Mutating a nanobody against a DksA/TraR zinc finger protein

The target, a zinc finger DksA/TraR C4-type domain-containing protein from a gammaproteobacterium: MEKLSNQQLAAIRKRLLQLEKNLSQQMEINRDAASIVALDQTSVGRVSRMGAIQQQSIALSTRRKTCLRLKRVQDALRALADNGYGFCEQCNELIAFERLLARPEANLCISCQNHADTKT

The starting nanobody: QVQLQESGGGLVQAGGSLRLSCAASGSISDAYRVGWYRQAPGKQREFVAISRGGTTNYAGSVKGRFTISRDNAKNTVYLQMNSLEPEDTAVYYCNVIVNYKSYWGQGTQVTVSA

Predicted structure:
């Protein structure tokens, strides 16, 4: 199993930086949508209030998922900066480059990710 | 190149405590990640605890019972294991990631009797 080349690491870093930018923008949009829904509840009727509560719940769930992914992206960028990127946290094997290229924020190899998904 | 030597394993009764030590031959102050893994007979090696950037993470089965720490001046990583259960029986391996390289110790046996 070969270590990642400098060219491979550069490609991954570029993708991580773009992901960080996109997810940070999503966090700002999601925050605004959650606030707007909460403010409207006082000016509308009972049926509109139920819909607004459901919409706020969906926005909060989406925000949580985006926040978790952003944290993984930031962790991956720190790993690159600290010369430790690419190791599975569960089994400590090097994650295949093809997986990292597709999902550069991955902290688990495909085998360990599959085990974690089936245990949830 | 870093060499790791685990010690502190042994036989202990359920409910007991052990402290594992992992001495490194080189500086670990620049290590991206230090960690402990374990392998029970007939099973795959599994994550126990890691520390990176001041953040620790633990396997669910050991949370609240095990604590990872390190002493950079002594180049040593520790695992404090409390409230041991027979299911904790395994060979425990120290791991350090520095400069895109992963280093493993030879392991130390921990046996927890009922």
């Amino acid at each position: 199993m070969e270590k990642l080349s400098n060219q491979q690491l550069a490609a991954i870093r570029k993708r991580l930086l773009q992901l960080e930018k996109n997810l940070s923008q999503q966090m700002e949009i999601n925050r605004d949508a959650a606030s707007i829904v909460a403010l409207d509840q006082t000016s509308v009727g009972r049926v509109s209030r139920m819909g607004a509560i459901q919409q706020q719940s969906i926005a909060l769930s989406t925000r949580r998922k985006t926040c978790l992914r952003l944290k993984r992206v930031q962790d991956a960028l720190r790993a690159l900066a600290d010369n430790g990127y690419g190791f599975c946290e569960q089994c400590n094997e090097l994650i295949a480059f093809e997986r990292l290229l597709a999902r550069p924020e991955a902290n688990l190899c495909i085998s360990c990710q599959n085990h974690a998904d089936t245990k949830t | 190149q870093v060499q790791l030597q685990e010690s502190g394993g042994g036989l202990v009764q359920a409910g007991g405590s052990l402290r594992l030590s992992c001495a490194a031959s080189g500086s670990i102050s620049d290590a991206y990640r230090v960690g402990w893994y374990r392998q029970a007979p007939g099973k795959q090696r599994e994550f126990v605890a890691i520390s990176r950037g001041g953040t620790t993470n633990y396997a669910g089965s050991v949370k609240g019972r095990f604590t990872i720490s390190r002493d950079n001046a002594k180049n040593t990583v520790y695992l404090q294991m409390n409230s041991l259960e027979p299911e904790d029986t395994a060979v425990y391996y120290c791991n350090v990631i520095v400069n895109y390289k992963s280093y493993w110790g030879q392991g130390t046996q921990v046996t927890v009797s009922a």

The site combines the target's N-terminal region, a helical stretch around Ala79 to Asp82, and a loop from Asn83 to Glu93. The nanobody meets it with CDR1, CDR2, CDR3 and framework residues such as Tyr37, Phe47 and Trp104. Numbering runs sequentially along each chain and follows no antibody scheme.

All structures are predicted, and every effect comes from comparing modelled interfaces rather than from measurement. Each candidate is made from, and judged against, the incumbent, the best design so far. Mutations are always in the nanobody.

The first candidate combines p.Val98Leu, p.Tyr100Leu and p.Ser102Asp in CDR3. Val98 grazes target Asn83. Tyr100 lies against the target's Leu9, Asn83, Gly84 and Tyr85 and hydrogen bonds to the backbones of Leu80 and Asn83, while Ser102 touches target Phe87 and hydrogen bonds to Asn92. Predicted binding is much weaker. No reliable pose emerges. Losing the well-connected ring is a plausible cause, but the mutations cannot be separated.

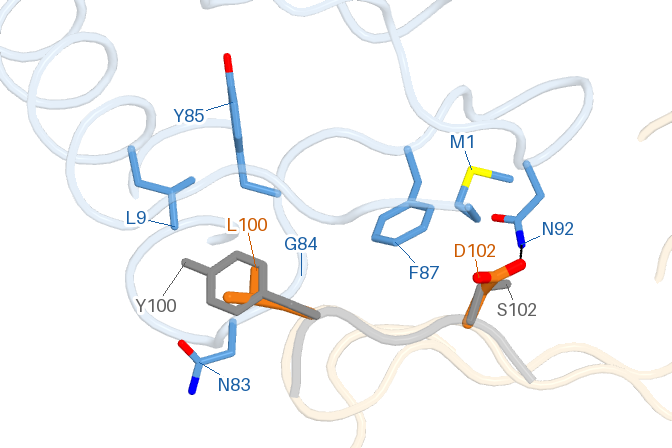
The p.Tyr100Leu and p.Ser102Asp mutations, with old side chains gray, new ones orange, and target residues including Leu9, Tyr85, Phe87 and Asn92 blue. Only one of the repeated predictions is pictured each time, with dashes for its possible hydrogen bonds; some don't hold up in repeat predictions, and the text doesn't count them.

Next come p.Tyr32Leu, p.Ile97Phe and p.Tyr100Trp. Tyr32 in CDR1 rests on the target's Ala79, Asp82 and Gly84, Ile97 on its Phe87, and Tyr100 between its Leu9 and Tyr85. Computed binding drops sharply. The complex cannot be placed with confidence. Larger rings may crowd CDR3, or leucine may cover the helix poorly.

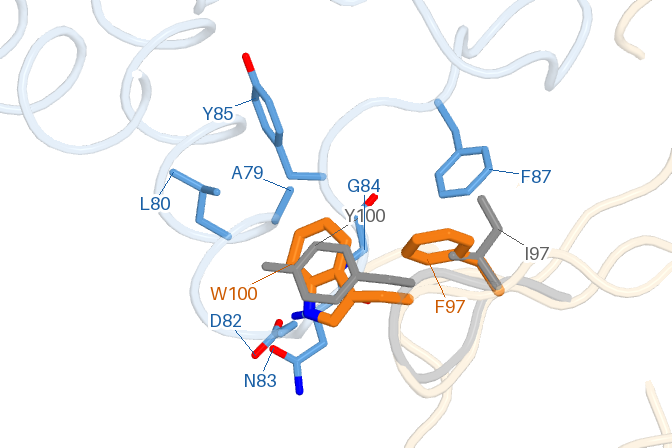
The p.Tyr100Trp and p.Ile97Phe mutations laid onto the earlier pose, near target Leu80, Asn83, Tyr85 and Phe87.

Candidate 3 carries p.Ile50Thr, p.Asn57Asp and p.Ile97Leu. In CDR2, Ile50 contacts target Glu89 and Asn57 only brushes it; Ile97 meets target Phe87. The set is predicted to be neutral, and the incumbent stays. Neither new CDR2 residue holds a steady contact, and Ser102 loses its bond to target Asn92, but Leu97 reaches target Gly84 as well as Phe87. These changes may be minor, or may cancel.

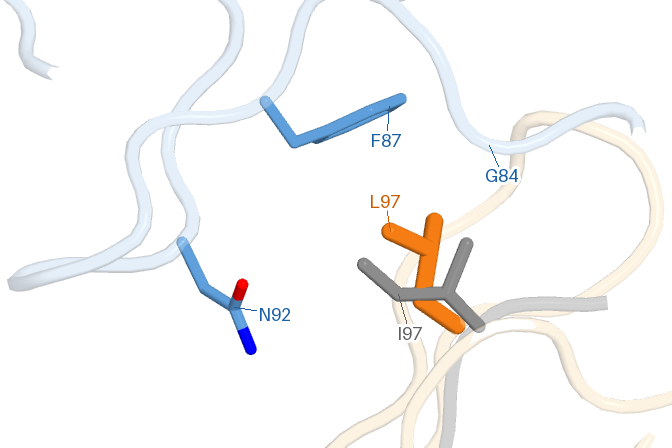
The p.Ile97Leu mutation with target Gly84, Phe87 and Asn92.

Candidate 4 makes one mutation, p.Asn95Thr, at a CDR3 residue that hydrogen bonds to target Asn92. Computed binding goes up, and this becomes the incumbent. Thr95 keeps the bond, although Ser102 loses its own to the same partner. A compact, branched side chain may hold its polar group in place with less freedom to lose.

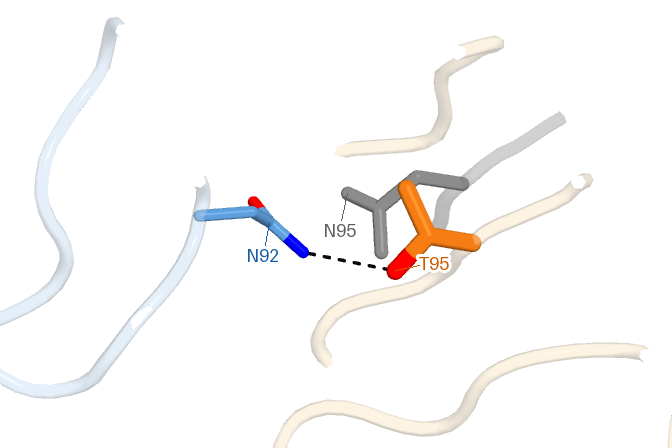
The p.Asn95Thr mutation beside target Asn92.

In candidate 5, p.Ser102Phe replaces the small residue touching target Phe87. The mutation is predicted to be strongly deleterious. Pairing aromatic rings can be favorable, but no trustworthy pose results here, which suggests that the new ring does not fit.

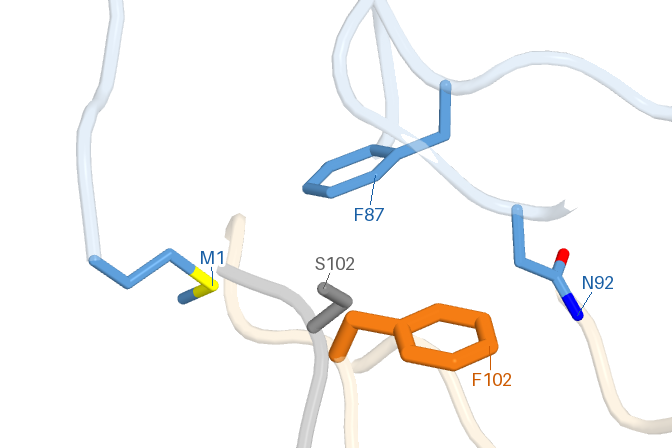
The p.Ser102Phe mutation with target Met1, Phe87 and Asn92.

Candidate 6 tries p.Tyr32His, changing the ring that covers target Ala79, Asp82 and Gly84. Predicted binding is stronger, and the histidine is carried forward. It keeps those contacts and adds a hydrogen bond to Asp82, a likely contributor. Elsewhere, Ile50 gains contact with target Glu89 and Arg52 forms a salt bridge with target Asp75, while Tyr100 loses touch with target Lys3.

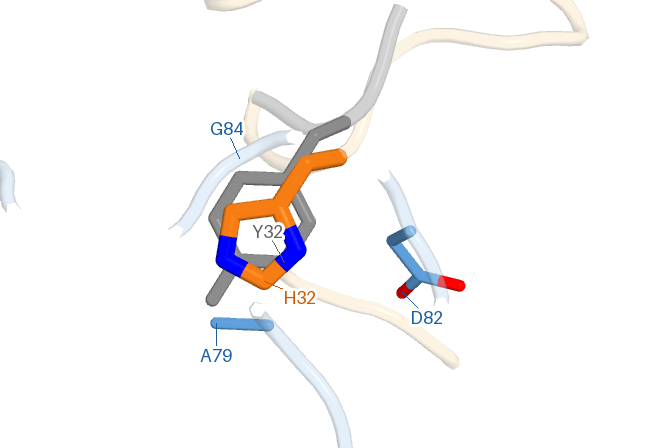
The p.Tyr32His mutation against target Ala79, Asp82 and Gly84.

With p.His32Asp, candidate 7 replaces that same ring and its hydrogen bond to target Asp82. Computed binding falls steeply. The pose becomes uncertain. Aspartate offers little flat surface and would put a negative charge beside the target's own carboxylate, so repulsion is a reasonable inference.

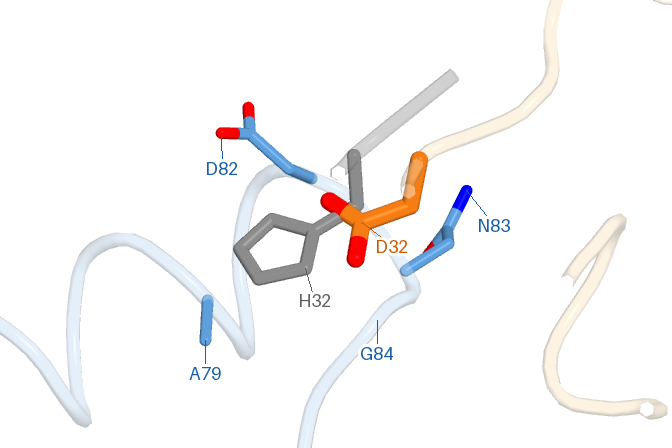
The p.His32Asp mutation near target Ala79, Asp82, Asn83 and Gly84.

Candidate 8 introduces p.Arg33Phe in CDR1. The arginine touches target Glu89 and hydrogen bonds to Asn92 and the backbone of Cys88. Predicted binding is far weaker. No dependable arrangement of the chains appears. Phenylalanine has no side-chain donors, so it probably leaves this polar part of the loop unsatisfied.

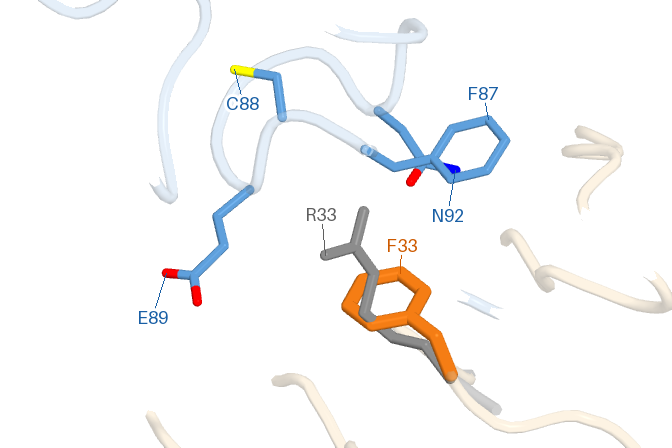
The p.Arg33Phe mutation with target Phe87, Cys88, Glu89 and Asn92.

Candidate 9 applies p.Ser102Asn to the serine lying against target Phe87. This is predicted to be beneficial, and it makes a new incumbent. Asn102 keeps that contact and hydrogen bonds to the backbone of target Asn92, while Ile97 gains contact with target Gly84. The amide seems to supply extra polar reach without much bulk.

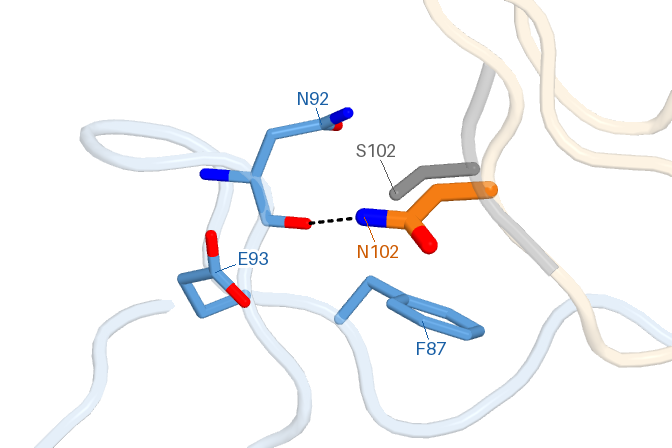
The p.Ser102Asn mutation with target Phe87, Asn92 and Glu93.

Candidate 10 joins p.His32Tyr, p.Val98Ile and p.Tyr100Phe. His32 bonds to target Asp82, Val98 skims target Asn83, and Tyr100 lies by target Leu9 and Tyr85, bonding to the Leu80 backbone. Computed binding goes up, and all three mutations are kept. Phe100 gives up the Leu80 bond and the Gly84 contact but nestles against the target's Lys3, Leu9, Leu80, Asn83 and Tyr85, retaining the backbone bond to Asn83. Ile98 remains peripheral. Tyr32 loses the Asp82 bond, and the Ile50 and Arg52 contacts gained in candidate 6 disappear. A better hydrophobic fit at position 100 could outweigh these losses, though no mutation is isolated.

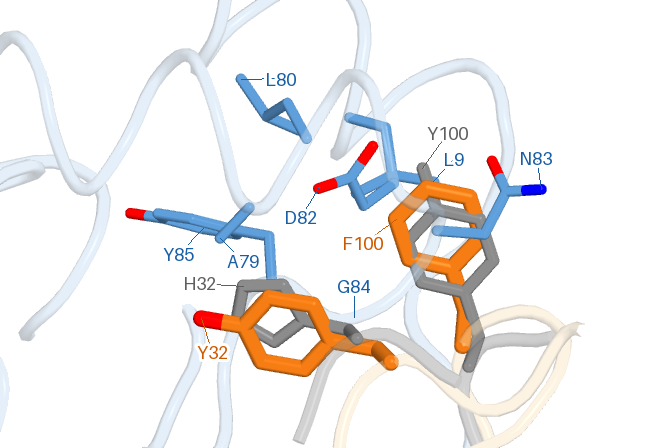
The p.Tyr100Phe and p.His32Tyr mutations with target Leu9, Ala79, Leu80, Asp82 and Tyr85.

Candidate 11 brings together p.Thr95Asn, p.Asn99Gly and p.Phe100Tyr. Thr95 both touches and bonds to target Asn92, Asn99 lightly meets target Lys3 and Asn83, and Phe100 fills the patch by target Leu9. Predicted binding is much weaker. Asn95 keeps only the hydrogen bond, Gly99 just grazes Asn83, and Tyr100 regains its Leu80 bond but loses Lys3. Tyr37 and Ile97 also lose contacts, while Ile50 and Asn102 gain some. Undoing the favorable threonine probably costs something, and glycine may loosen CDR3.

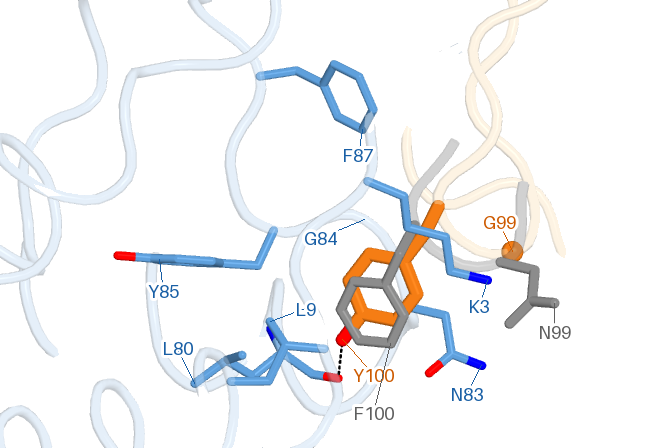
The p.Phe100Tyr and p.Asn99Gly mutations with target Lys3, Leu9, Leu80, Asn83 and Tyr85.

Candidate 12 tests p.Thr95His alone, at the threonine held against target Asn92. Computed binding goes down a long way. Yet His95 still touches and bonds to Asn92. Phe47 loses target Gln90, while Tyr37 gains a bond to the Gln90 backbone and Asn102 another to Asn92. These contacts do not explain the size of the drop; the ring may be too bulky.

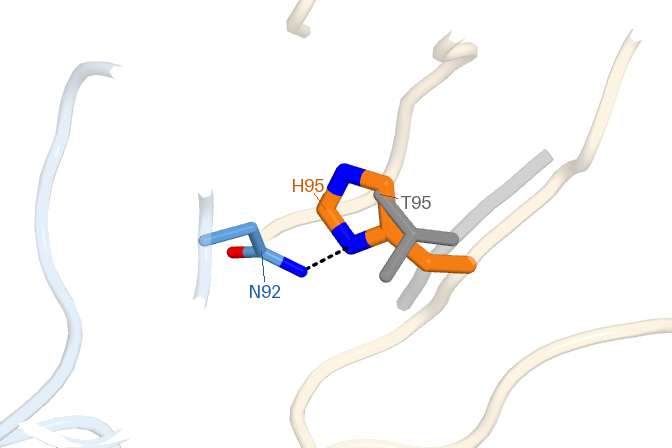
The p.Thr95His mutation beside target Asn92.

In candidate 13, p.Lys101Val alters a CDR3 residue with only glancing contacts to target Met1, Glu2 and Phe87. It is predicted to be deleterious. Val101 settles against Met1, but Thr95 loses its hydrogen bond to target Asn92. Valine may shift the loop, and it also removes a positive charge near target Glu2.

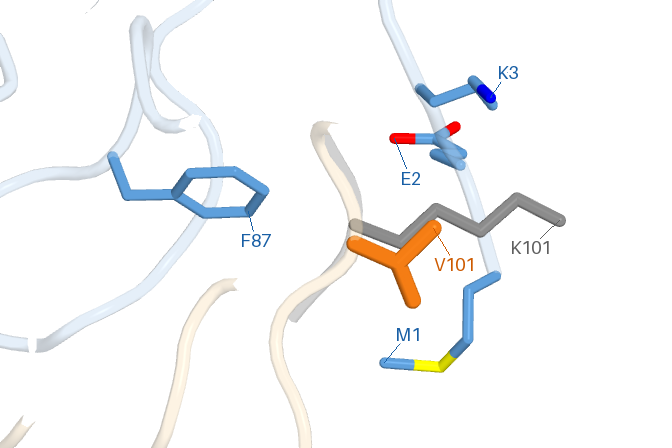
The p.Lys101Val mutation with target Met1, Glu2, Lys3 and Phe87.

Candidate 14 combines p.Thr95Asn, p.Ile97Val and p.Asn102Lys. Thr95 engages target Asn92, Ile97 covers target Gly84 and Phe87, and Asn102 spans Phe87 and the Asn92 backbone. Predicted binding weakens greatly. Val97 keeps the same partners, and Lys102 retains the backbone bond while adding contact with Asn92 and a salt bridge to target Glu93. Asn95 again keeps only its hydrogen bond. An exposed salt bridge may be worth little against looser packing, though the blame cannot be assigned.

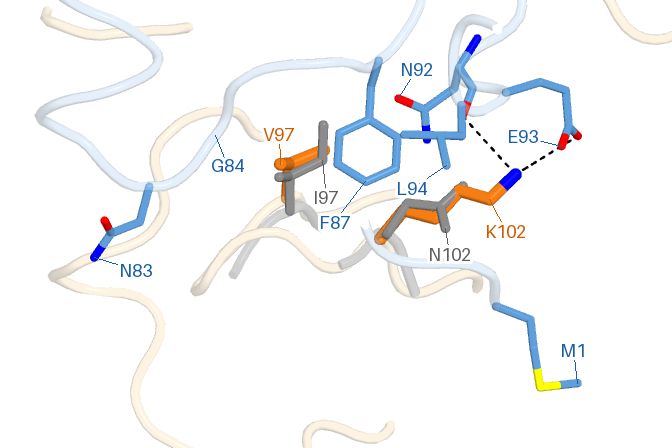
The p.Asn102Lys and p.Ile97Val mutations with target Gly84, Phe87, Asn92 and Glu93.

Candidate 15 carries p.Arg33Phe, p.Asn99Tyr and p.Asn102Leu. Arg33 bonds to target Cys88 and Asn92, Asn99 brushes target Lys3 and Asn83, and Asn102 bonds to the Asn92 backbone. The combination is predicted to be highly deleterious. Phe33 and Leu102 touch Asn92 without bonding to it, Tyr99 leans on Asn83, and Thr95 loses its close fit to Asn92. Trading hydrogen bonds for nonpolar contact probably hurts, consistent with candidate 8.

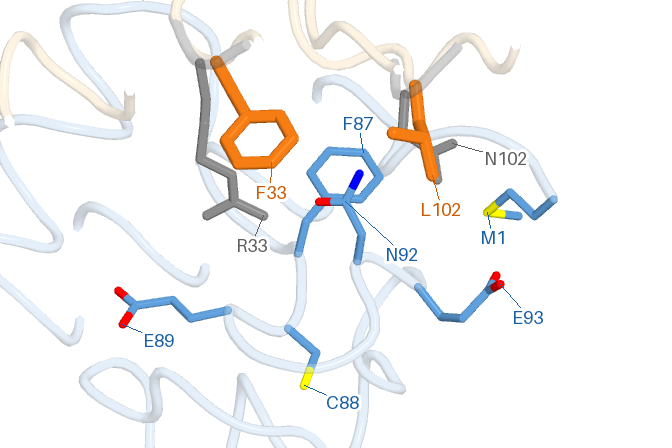
The p.Asn102Leu and p.Arg33Phe mutations with target Phe87, Cys88, Glu89 and Asn92.

Candidate 16 makes p.Asn102Phe, replacing the amide that touches target Phe87 and bonds to the Asn92 backbone. Computed binding plunges. As in candidate 5, no credible pose is found, strengthening the inference that a large ring is a poor fit here.

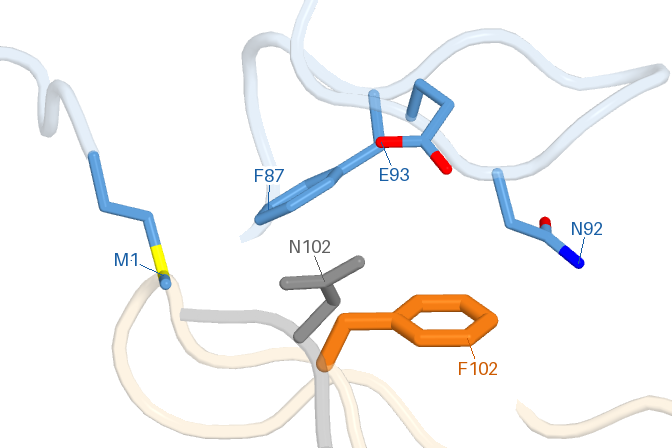
The p.Asn102Phe mutation with target Met1, Phe87, Asn92 and Glu93.

Candidate 17 isolates p.Asn102Leu at the same link to target Phe87 and Asn92. Predicted binding is weaker. Leu102 touches both residues but makes no hydrogen bond. Tyr37 and Phe47 lose target Gln90, and Thr95 loses its snug contact with Asn92. Since leucine is close to asparagine in size, the missing polar group is the likely cause.

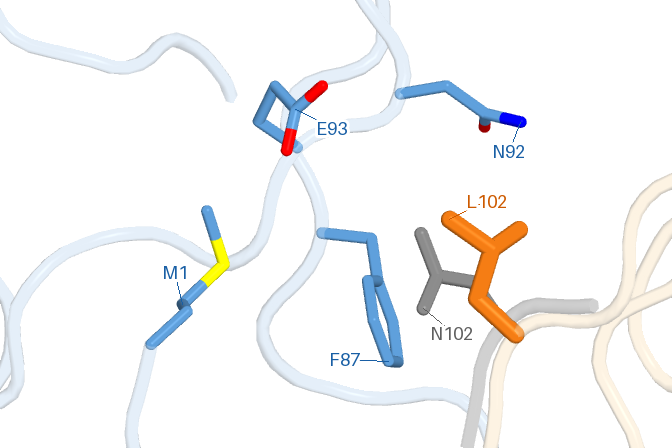
The p.Asn102Leu mutation with target Met1, Phe87, Asn92 and Glu93.

In candidate 18, p.Thr95Gln lengthens the side chain that touches and bonds to target Asn92. Computed binding goes down markedly. Gln95 preserves both interactions and Asn102 gains a bond to Asn92, while Tyr37 loses target Gln90. The contacts say little about why, but asparagine, histidine and glutamine all trail threonine, suggesting that compact shape matters.

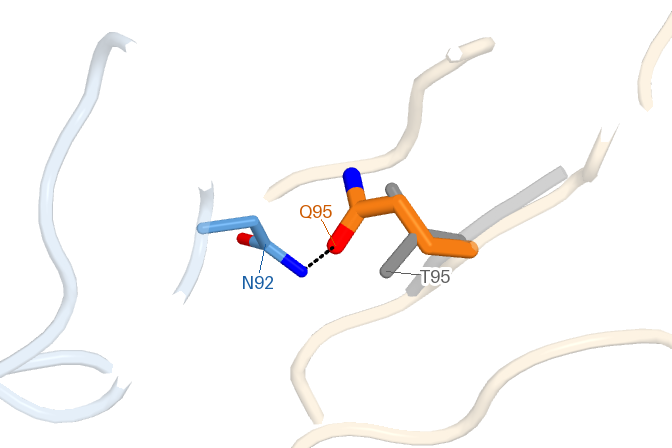
The p.Thr95Gln mutation beside target Asn92.

The best design overall is candidate 10, which differs from the start by p.Asn95Thr, p.Val98Ile, p.Tyr100Phe and p.Ser102Asn. Its interface is confidently modelled, and its predicted binding is far stronger than the starting nanobody's.

Its sequence: QVQLQESGGGLVQAGGSLRLSCAASGSISDAYRVGWYRQAPGKQREFVAISRGGTTNYAGSVKGRFTISRDNAKNTVYLQMNSLEPEDTAVYYCTVIINFKNYWGQGTQVTVSA

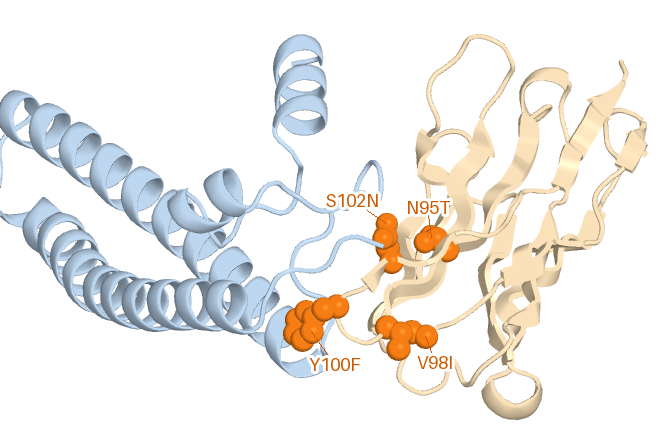
The final complex, with the target pale blue, the nanobody pale orange and side chains that differ from the start as orange spheres.

The predictions favor a binder that surrounds target Asn92 with well-fitted polar groups: arginine at 33, which also bonds to the Cys88 backbone, compact threonine at 95, and asparagine at 102. Nanobody Tyr37, Phe47 and Trp104 support this region, and Arg52 pairs with target Glu89, although these residues are never varied.

Elsewhere, the modelled interface favors rings and moderate hydrophobic side chains. Position 100 suits phenylalanine or tyrosine against target Leu9, Asn83 and Tyr85, with phenylalanine present in the best combination. Position 32 takes histidine or tyrosine over target Ala79, Asp82 and Gly84, histidine faring better in the direct comparison. Isoleucine, or perhaps leucine, at 97 covers target Phe87.

The predictions argue against aspartate at 32, phenylalanine at 33, larger polar residues at 95, valine in place of Lys101, and leucine or especially phenylalanine at 102. Around target Asn92, they favor hydrogen bonds made by side chains that fit the space, and an added contact alone does not ensure stronger computed binding.